# Designing a minibinder against a sigma factor 54 core-binding domain

The target is a *Niallia circulans* protein containing the core-binding domain of RNA polymerase sigma factor 54, and the sequence used may cover just one domain. Its binding site is largely helical, with exposed aromatic side chains among charged residues and loops.

Target sequence: MNNPLIEVDQYIDEKINNLIDYVKSPSGNLYDFLLEQARFLNLSTLDFKYLSYFIYTVDENGYLSQPLESICSDFHIEKEKGEFILDILHGLEPAGIGARNLQESLLIQLQRKYSDNKLAQLIITDYFNLFASKKWRLIEKKLSVSIKKIQEIKDLIETLQPRPGL

Starting binder, 87 residues: MERERRERGGGRSPESRERIAKLYDKIKKALYDAFVEYMEIYEKRLEEAKGDEEKRKKIEKRIEEATERYVDNMVELAREFIQALRQ

Structure prediction before any mutation:
């Protein structure tokens, strides 16, 4: 008991080996693609490890499957650090990867691909529920924009990838 | 029956995914609990070394090493979990 670090490492190694024996499988292309991008960012060793964890929490649709606050709690890190790592993930390809939900994914994609279309960004930011529910007349009234313009925004958003991990 | 699941893009059955997720959660919890116990030991040693800056620096380095190992273990566990779900 003079080195509890070694005893903890041995316990952890045993538990991980049991998981490996149970679930051994080949790796997926999405996670390799994200990790390769992360390697080119010249992050500190620890920030790269945090980003690697965030990458592995991205589900098959491309969304973050563990809430940011829960990740921060697991690592005993401040929310600002977690947001910093998540912002890095949001900057990777494909656009919209690692978003917390569809709304955030679409906004990230709009900001990257259509940065000068402020109306599209406003609709996704502030009127997403009306847009998703196809309440075109309500959006027309609230924003004083034509139905034709709303149709143009709908067509533009339909070019985006709702599930960027696929 | 097995053919139908393969036609839908493959992957594990819902029952198998649930068992894998439960194992992942159990191991993750064990890693976290062990890490917290470890940190409590070393934080107590830091308090006992109050006034001995050289001893405190050694303890702080051990805390840093344990944190890096914990993060490494969590990353590897997450990787294995994702690989298991995609079989």
């Amino acid at each position: 008991m003079n080195n509890p670090l070694i005893e903890v490492d041995q316990y952890i190694d045993e538990k991980i080996n049991n998981l490996i024996d149970y679930v051994k499988s080949p790796s997926g292309n999405l996670y390799d693609f994200l990790l390769e991008q992360a390697r080119f960012l010249n992050l500190s060793t620890l920030d790269f490890k945090y980003l690697s964890y965030f990458i592995y929490t991205v589900d098959e649709n491309g969304y973050l499957s563990q809430p940011l606050e829960s990740i921060c709690s697991d690592f005993h890190i401040e929310k600002e650090k977690g947001e910093f790592i998540l912002d890095i993930l949001h900057g990777l390809e494909p656009a919209g990867i690692g978003a917390r939900n569809l709304q955030e994914s679409l906004l990230i994609q709009l900001q990257r691909k259509y940065s000068d279309n402020k109306l599209a960004q406003l609709i996704i930011t502030d009127y997403f529920n009306l847009f998703a529910s196809k309440k075109w007349r309500l959006i027309e009234k609230k924003l004083s924009v034509s139905i034709k313009k709303i149709q143009e925004i709908k067509d533009l958003i339909e070019t985006l990838q709702p599930r960027p991990g696929l | 029956m097995e053919r139908e699941r393969r036609e839908r893009g493959g992957g594990r059955s819902p029952e198998s995914r649930e068992r894998i997720a439960k194992l992942y959660d159990k191991i993750k919890k064990a890693l976290y609990d062990a890490f917290v116990e470890y940190m409590e030991i070393y934080e107590k040693r830091l308090e006992e070394a109050k006034g001995d800056e050289e001893k405190r620096k050694k303890i702080e380095k051990r805390i840093e090493e344990a944190t890096e190992r914990y993060v490494d273990n969590m990353v590897e566990l997450a990787r294995e979990f994702i690989q298991a779900l995609r079989q």

At the start, the binder's third helix lay across target Leu46, Lys49, Tyr50, Tyr53, Tyr56 and Phe75, while its second helix reached target Asp74 and His76. All structures and outcomes here came from computed models and their interface scores, with no experiments. A script chose the binder replacements, and each candidate was compared with the current lead, initially the starting design.

## Glu80His and Arg86Gln

Binder Glu80 had no steady contact, and Arg86 rested on target Gly28. Predicted affinity was higher, and this candidate became the current lead. The binder shifted, leaving Gln86 grazing target Ser27 and Tyr31, while His80 made no lasting contact. These faint contacts did not explain the gain.

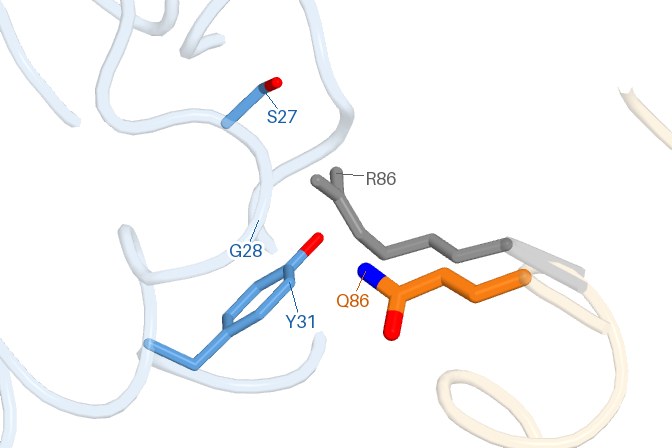
Arg86Gln near target Ser27, Gly28 and Tyr31, with the old side chain gray, the new one orange and target residues blue. Dashes in these pictures mark polar contacts in a single prediction; the discussion ignores those that don't recur across predictions.

## Glu2Leu and Gln83Tyr

Neither original binder residue held a steady contact. The modelled interface improved, and both replacements were carried forward. In a shifted pose, Tyr83 packed against target Pro26 and Tyr31, and binder Gln86 gained a hydrogen bond to Tyr31, although binder Lys28 lost one to target Gln66. Aromatic rings sit well against proline, so Tyr83 seemed a likelier contributor than Leu2, which stayed clear of the target.

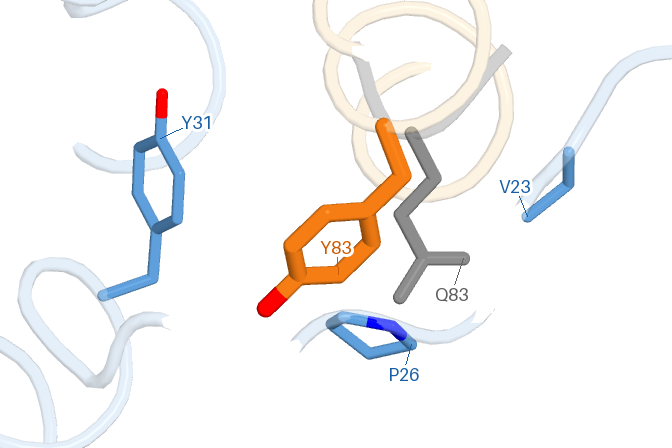
Gln83Tyr near target Val23, Pro26 and Tyr31, with the old binder laid onto the new pose.

## Tyr32Pro, Tyr70Pro and Ile82Ala

Binder Tyr32 brushed target Ser73, Asp74 and His76. Tyr70 packed on target Phe75 and hydrogen-bonded to the Asp74 backbone, while Ile82 lay against target Tyr31. This candidate scored far below the current lead, with no reliable pose. Proline lacks the amide hydrogen needed for helical hydrogen bonding, so both contacting helices may have been disrupted.

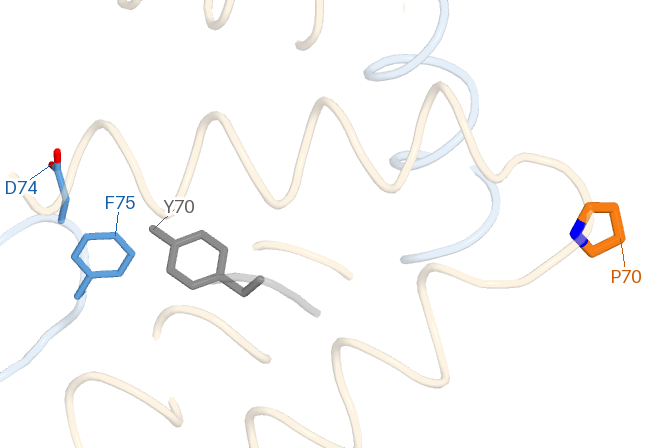
Tyr70Pro near target Asp74 and Phe75, with the variant laid onto the earlier pose.

## Arg12Thr, Tyr83Asn and Gln86Met

Binder Arg12 grazed target Tyr22, Tyr83 covered target Pro26 and Tyr31, and Gln86 hydrogen-bonded to Tyr31. Predicted affinity was lower. The pose moved, Thr12 and Asn83 had no steady partners, and Met86 only skimmed Tyr31. Losing the ring and the hydrogen bond probably loosened this end of the helix.

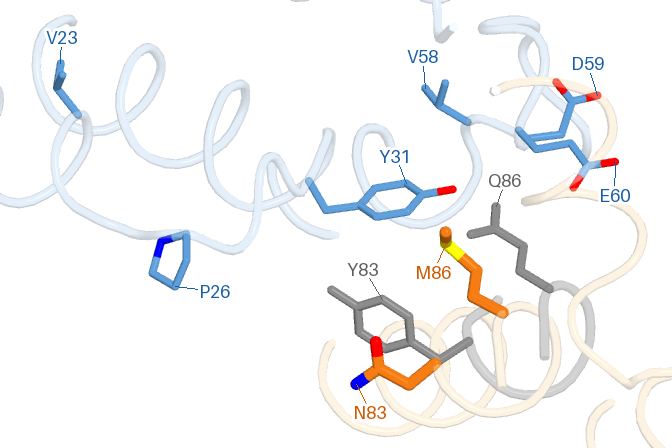
Gln86Met and Tyr83Asn near target Val23, Pro26 and Tyr31.

## Lys28Tyr and Ala78Tyr

Binder Lys28 formed a salt bridge with target Asp74, and Ala78 sat against target Tyr53. The modelled interface deteriorated sharply. Tyr28 hydrogen-bonded to Asp74, and Tyr78 reached target Tyr53, Tyr56 and Gln66, but the binder shifted and its Gln86 lost the bond to target Tyr31. The new contacts apparently could not offset the missing charge pair or the bulk of the rings.

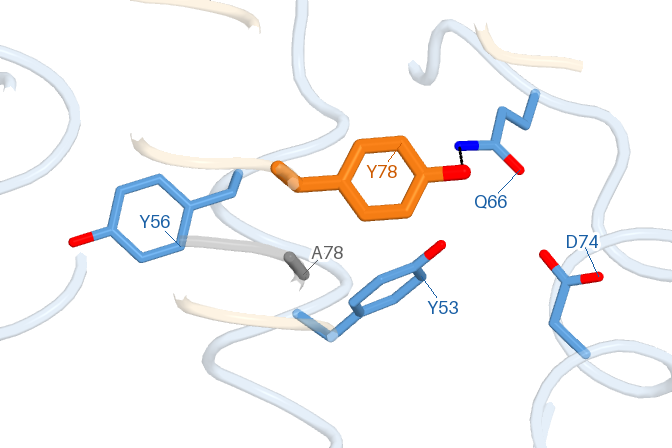
Ala78Tyr near target Tyr53, Tyr56, Gln66 and Asp74.

## Lys28Glu and Tyr32Trp

Binder Lys28 paired with target Asp74, while Tyr32 lightly touched the stretch around it. The result was a much poorer predicted binder that could not be placed with confidence. Glutamate would be expected to repel Asp74, though the larger tryptophan may also have interfered.

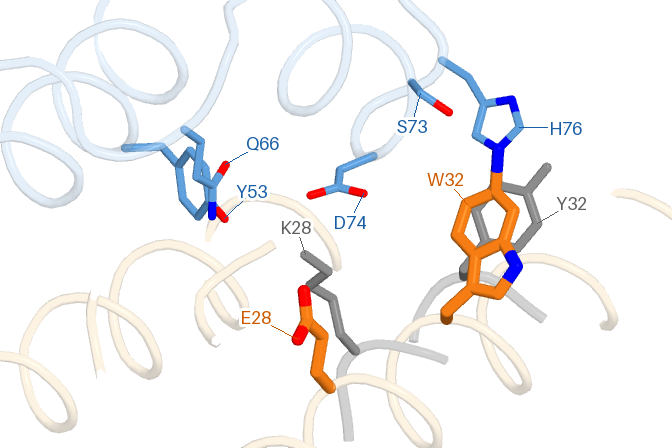
Lys28Glu and Tyr32Trp near target Ser73, Asp74 and His76.

## Ile41Phe and Tyr83Arg

Binder Ile41 lay on target Pro4, and Tyr83 on target Pro26 and Tyr31. The candidate scored below the current lead. Phe41 made no steady contact, while Arg83 touched target Ser27 and formed a salt bridge with target Asp32. Binder Gln86 lost its bond to Tyr31. An exposed charge pair, competing with water, may have been worth less than the packing surrendered.

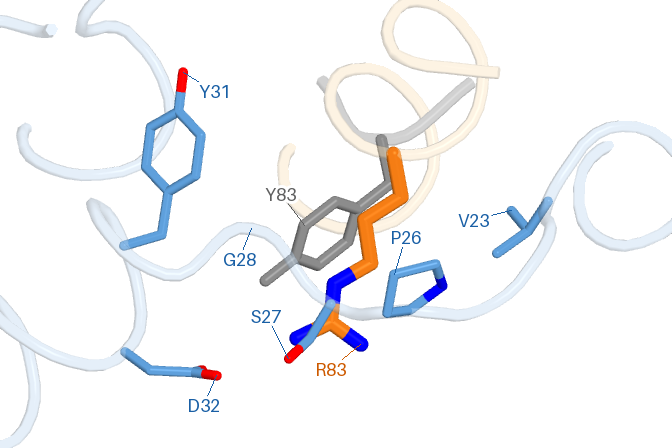
Tyr83Arg near target Pro26, Ser27, Tyr31 and Asp32.

## Ala34Met and Val71Asn

Binder Ala34 touched target Val8, and Val71 nestled among target Leu46, Lys49, Tyr50 and Phe75. Predicted affinity was far lower, and no dependable pose emerged. Burying asparagine's polar amide in that mostly nonpolar patch was probably costly, although Met34 could have added crowding.

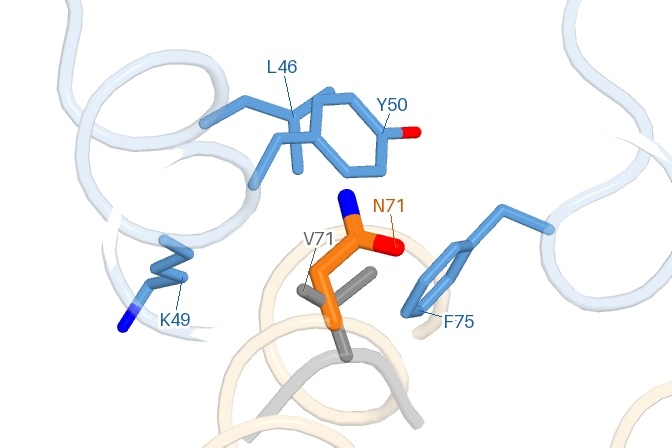
Val71Asn near target Leu46, Lys49, Tyr50 and Phe75, with the variant laid onto the earlier pose.

## Ser16His, Leu23Tyr, Tyr70Ile and Asp72Tyr

Binder Ser16 had no steady partner, and Leu23 touched target Leu19. Tyr70 engaged target Asp74 and Phe75, and Asp72 formed a salt bridge with target Lys49. The modelled interface deteriorated greatly, leaving the pose uncertain. Removing both the ring at 70 and the charge at 72 offered a plausible, unisolated cause.

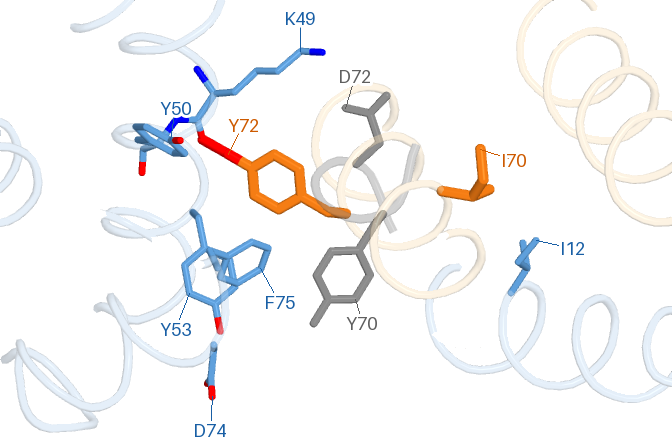
Asp72Tyr and Tyr70Ile near target Lys49, Asp74 and Phe75.

## Lys28Leu and Ala30Val

Binder Lys28 was paired with target Asp74, and Ala30 rested on target Tyr11. This was a poorer predicted binder. Leu28 still touched Asp74 but could not form a salt bridge, and Val30 had no steady contact. Every candidate replacing Lys28 had fared worse, suggesting that its charge mattered, although none changed it alone.

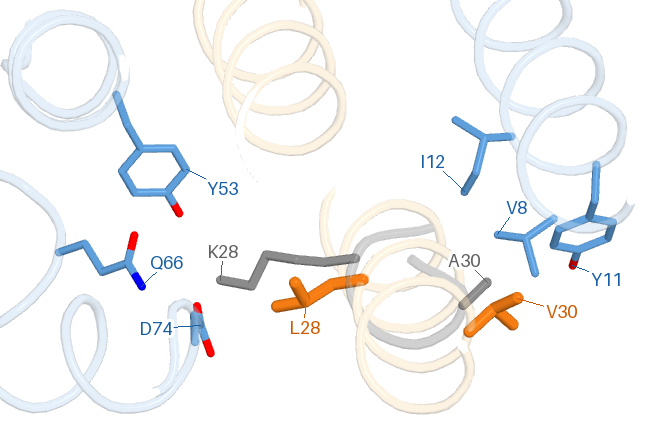
Lys28Leu and Ala30Val near target Tyr11, Tyr53, Gln66 and Asp74.

## Ala78Val and Arg79Asp

Binder Ala78 and Arg79 lay against target Tyr53 and Tyr56, respectively. The candidate scored well below the current lead and lacked a trustworthy pose. Valine branches close to the backbone and suits helices less than alanine, while aspartate cannot lie along a ring as arginine can. Either could have been responsible.

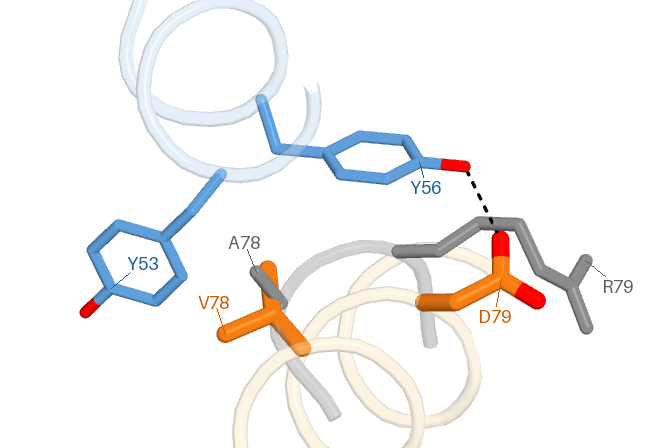
Ala78Val and Arg79Asp near target Tyr53 and Tyr56.

## Leu23Tyr, Tyr38Phe and Ala78Thr

Binder Leu23, Tyr38 and Ala78 touched target Leu19, Leu5 and Tyr53, respectively. Predicted affinity was lower. Tyr23 and Phe38 had no steady contacts, and binder Gln86 lost its bond to target Tyr31. Thr78 reached target Tyr53 and Tyr56, but its polar, branched side chain may have suited this helical position poorly.

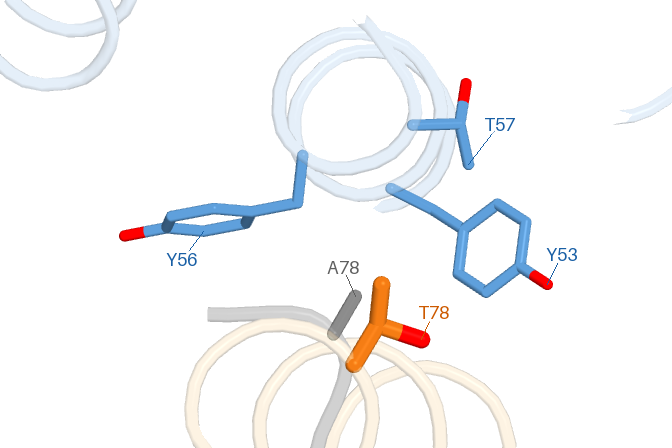
Ala78Thr near target Tyr53, Tyr56 and Thr57.

## Leu77Arg, Phe81Asn, Tyr83Phe and Gln87Met

Binder Leu77 had no steady target contact, and Phe81 grazed target Leu19. Tyr83 packed on target Pro26 and Tyr31, and Gln87 on target Lys24. A far poorer predicted binder resulted, without a credible pose. Since Phe83 retained a ring, the polar replacements at 77 and 81 were more suspect, perhaps disturbing the binder's own core.

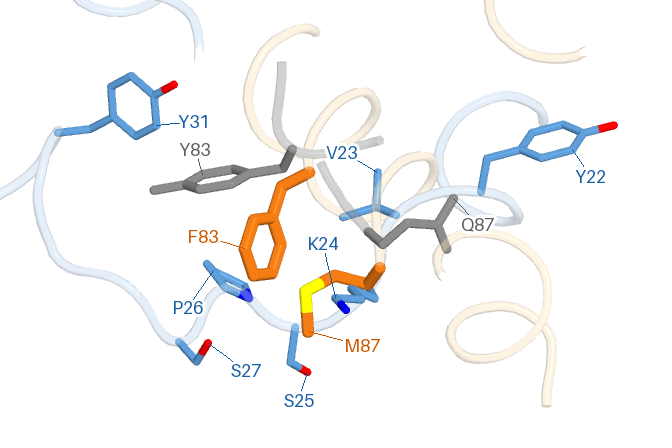
Tyr83Phe and Gln87Met near target Lys24, Pro26 and Tyr31, with the variant laid onto the earlier pose.

## Arg12Lys, Glu37Gln, Ile41Val and Arg45Lys

Binder Arg12, Glu37 and Arg45 skimmed target Tyr22, Pro4 and Met1, respectively, and Ile41 packed on Pro4. Predicted affinity was essentially unchanged, so the current lead stayed. None of the new residues held a steady contact, suggesting that these peripheral touches contributed little.

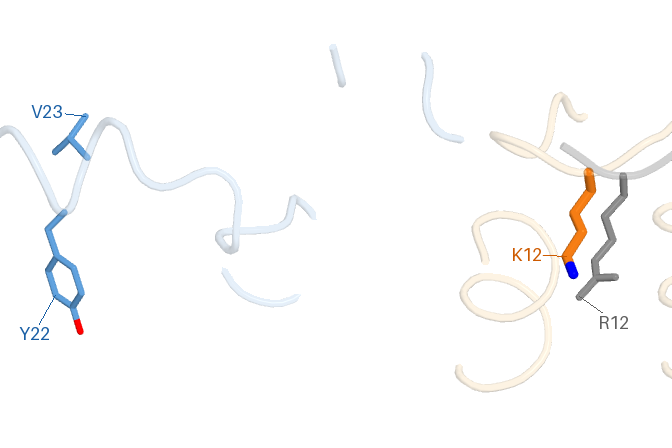
Arg12Lys near target Tyr22 and Val23.

## Leu23Glu, Tyr38Lys and Asp72Glu

Binder Leu23 and Tyr38 rested on target Leu19 and Leu5, while Asp72 paired with target Lys49. The candidate scored above the current lead and replaced it. Glu23 had no steady contact, Lys38 kept Leu5 and added a salt bridge to target Asp9, and Glu72 preserved the Lys49 pairing. As the pose shifted, binder Ile27, Ala34 and Tyr42 met target Leu19, Ile12 and Leu5. The added charge pair, the extra packing and glutamate's greater helix preference could each have helped.

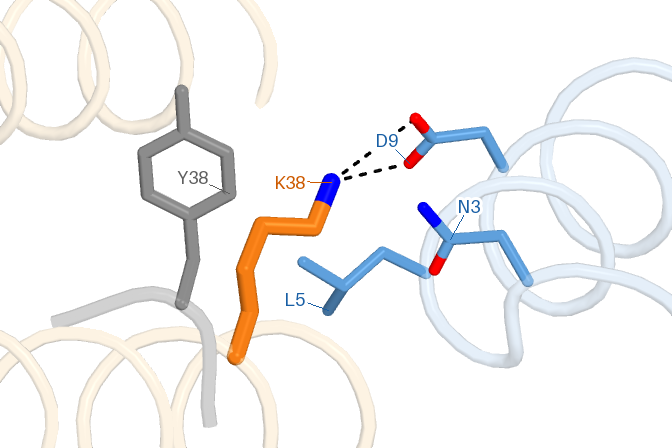
Tyr38Lys near target Asn3, Leu5 and Asp9.

## Met1Gly, Tyr32Ile and Glu76Leu

Binder Met1 had no steady partner, Tyr32 now hydrogen-bonded to target His76, and Glu76 grazed target Ile16. The modelled interface held about level, and the replacements were not kept. Gly1 stayed free, Ile32 packed on target Asp74, and Leu76 on target Ile20. Packing gained around target Pro26 may have balanced losses such as the salt bridge from binder Arg69 to target Asp9.

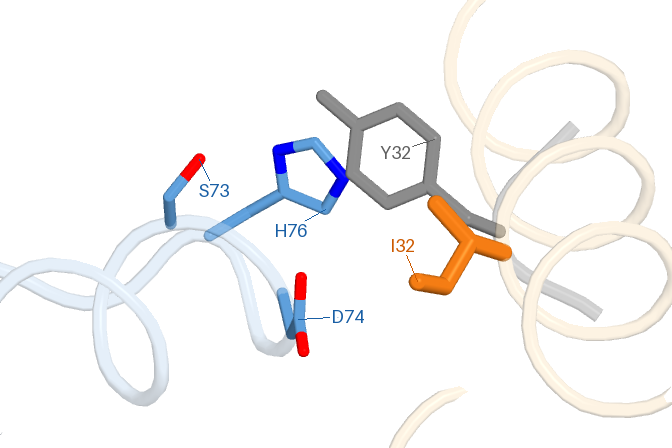
Tyr32Ile near target Ser73, Asp74 and His76.

## Gly11Lys, Tyr32Ile and His80Tyr

Binder Gly11 lacked a steady contact, Tyr32 bonded to target His76, and His80 now hydrogen-bonded to the backbone of target Leu19 and Ile20. This candidate scored on a par with the current lead, which was retained. Lys11 found no partner, Ile32 again met target Asp74, and Tyr80 packed on target Leu19 and Val23. Trading these hydrogen bonds for packing appeared roughly neutral.

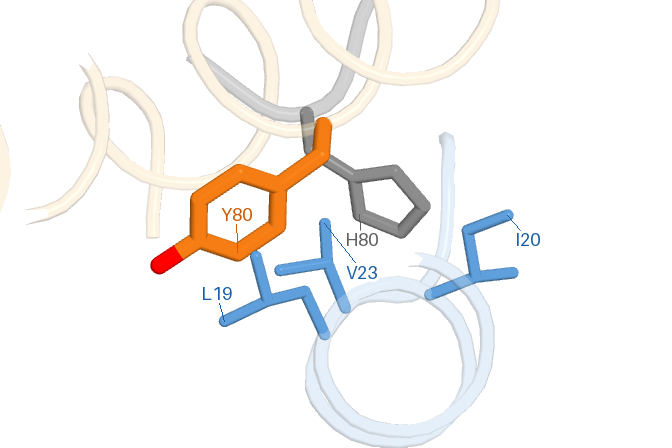
His80Tyr near target Leu19, Ile20 and Val23.

## Met1Gly, Tyr32Ile, Tyr70Phe and Ala78Leu

Binder Met1 was free, Tyr32 bonded to target His76, Tyr70 engaged target Phe75 and the Asp74 backbone, and Ala78 touched target Tyr53. Predicted affinity was higher, making this the current lead. Gly1 remained free, Ile32 touched Asp74, Phe70 kept Phe75 without the hydrogen bond, and Leu78 spanned target Tyr53 and Tyr56. The pose shifted, bringing binder Val36 onto target His76, and binder Thr67 and Glu68 onto target Leu46.

Met1Gly and Tyr32Ile had appeared together in a neutral candidate, which pointed toward Phe70, Leu78 or both. Leucine is nonpolar, favors helices and branches farther out than valine or threonine, so it may have filled the space without tyrosine's bulk.

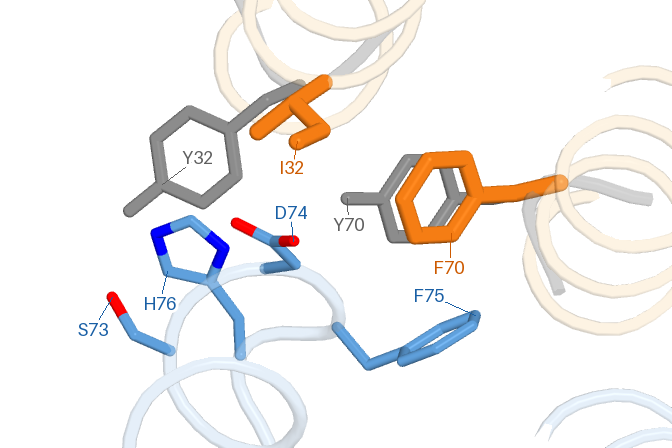
Tyr32Ile and Tyr70Phe near target Ser73, Asp74, Phe75 and His76.

## The final design

That candidate was the best overall, scoring far above the start with a confidently modelled interface. It carried Met1Gly, Glu2Leu, Leu23Glu, Tyr32Ile, Tyr38Lys, Tyr70Phe, Asp72Glu, Ala78Leu, Glu80His, Gln83Tyr and Arg86Gln.

Final sequence: GLRERRERGGGRSPESRERIAKEYDKIKKALIDAFVEKMEIYEKRLEEAKGDEEKRKKIEKRIEEATERFVENMVELLRHFIYALQQ

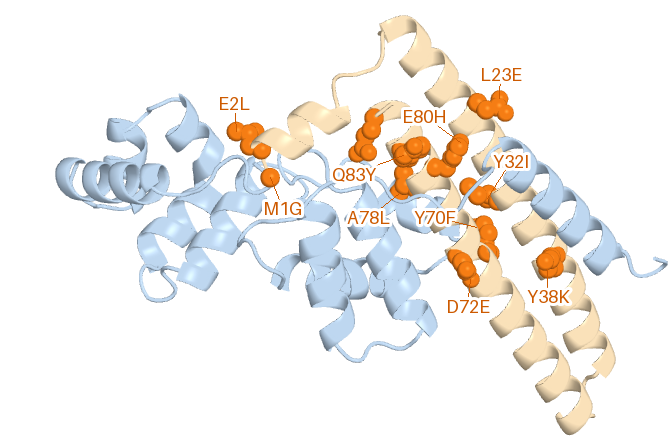
The final complex, with the target pale blue, the binder pale orange and side chains differing from the start as orange spheres.

## What this target wants from a binder

The predictions favored a nonpolar helical face over the target's aromatic surface. Binder Val71 occupied the patch of target Leu46, Tyr50 and Phe75, with a ring at binder position 70 beside it. Binder Met74, Val75, Leu78 and Ile82 continued across target Tyr53, Tyr56 and Tyr31.

At the edges, they favored complementary charges: binder Lys28 for target Asp74, and an acid at binder position 72 for target Lys49. Binder Arg79, Tyr83 and Gln86 supplied packing and hydrogen bonds along the target loop from Lys24 to Ser27.

Because replacements came in groups, the cautions remained inferences. The predictions disfavored helical prolines, a polar residue at binder position 71, loss of either flanking charge, and tyrosine, valine or threonine at 78. Candidates making the binder's Leu77 and Phe81 polar or removing the ring at 83 also fared worse.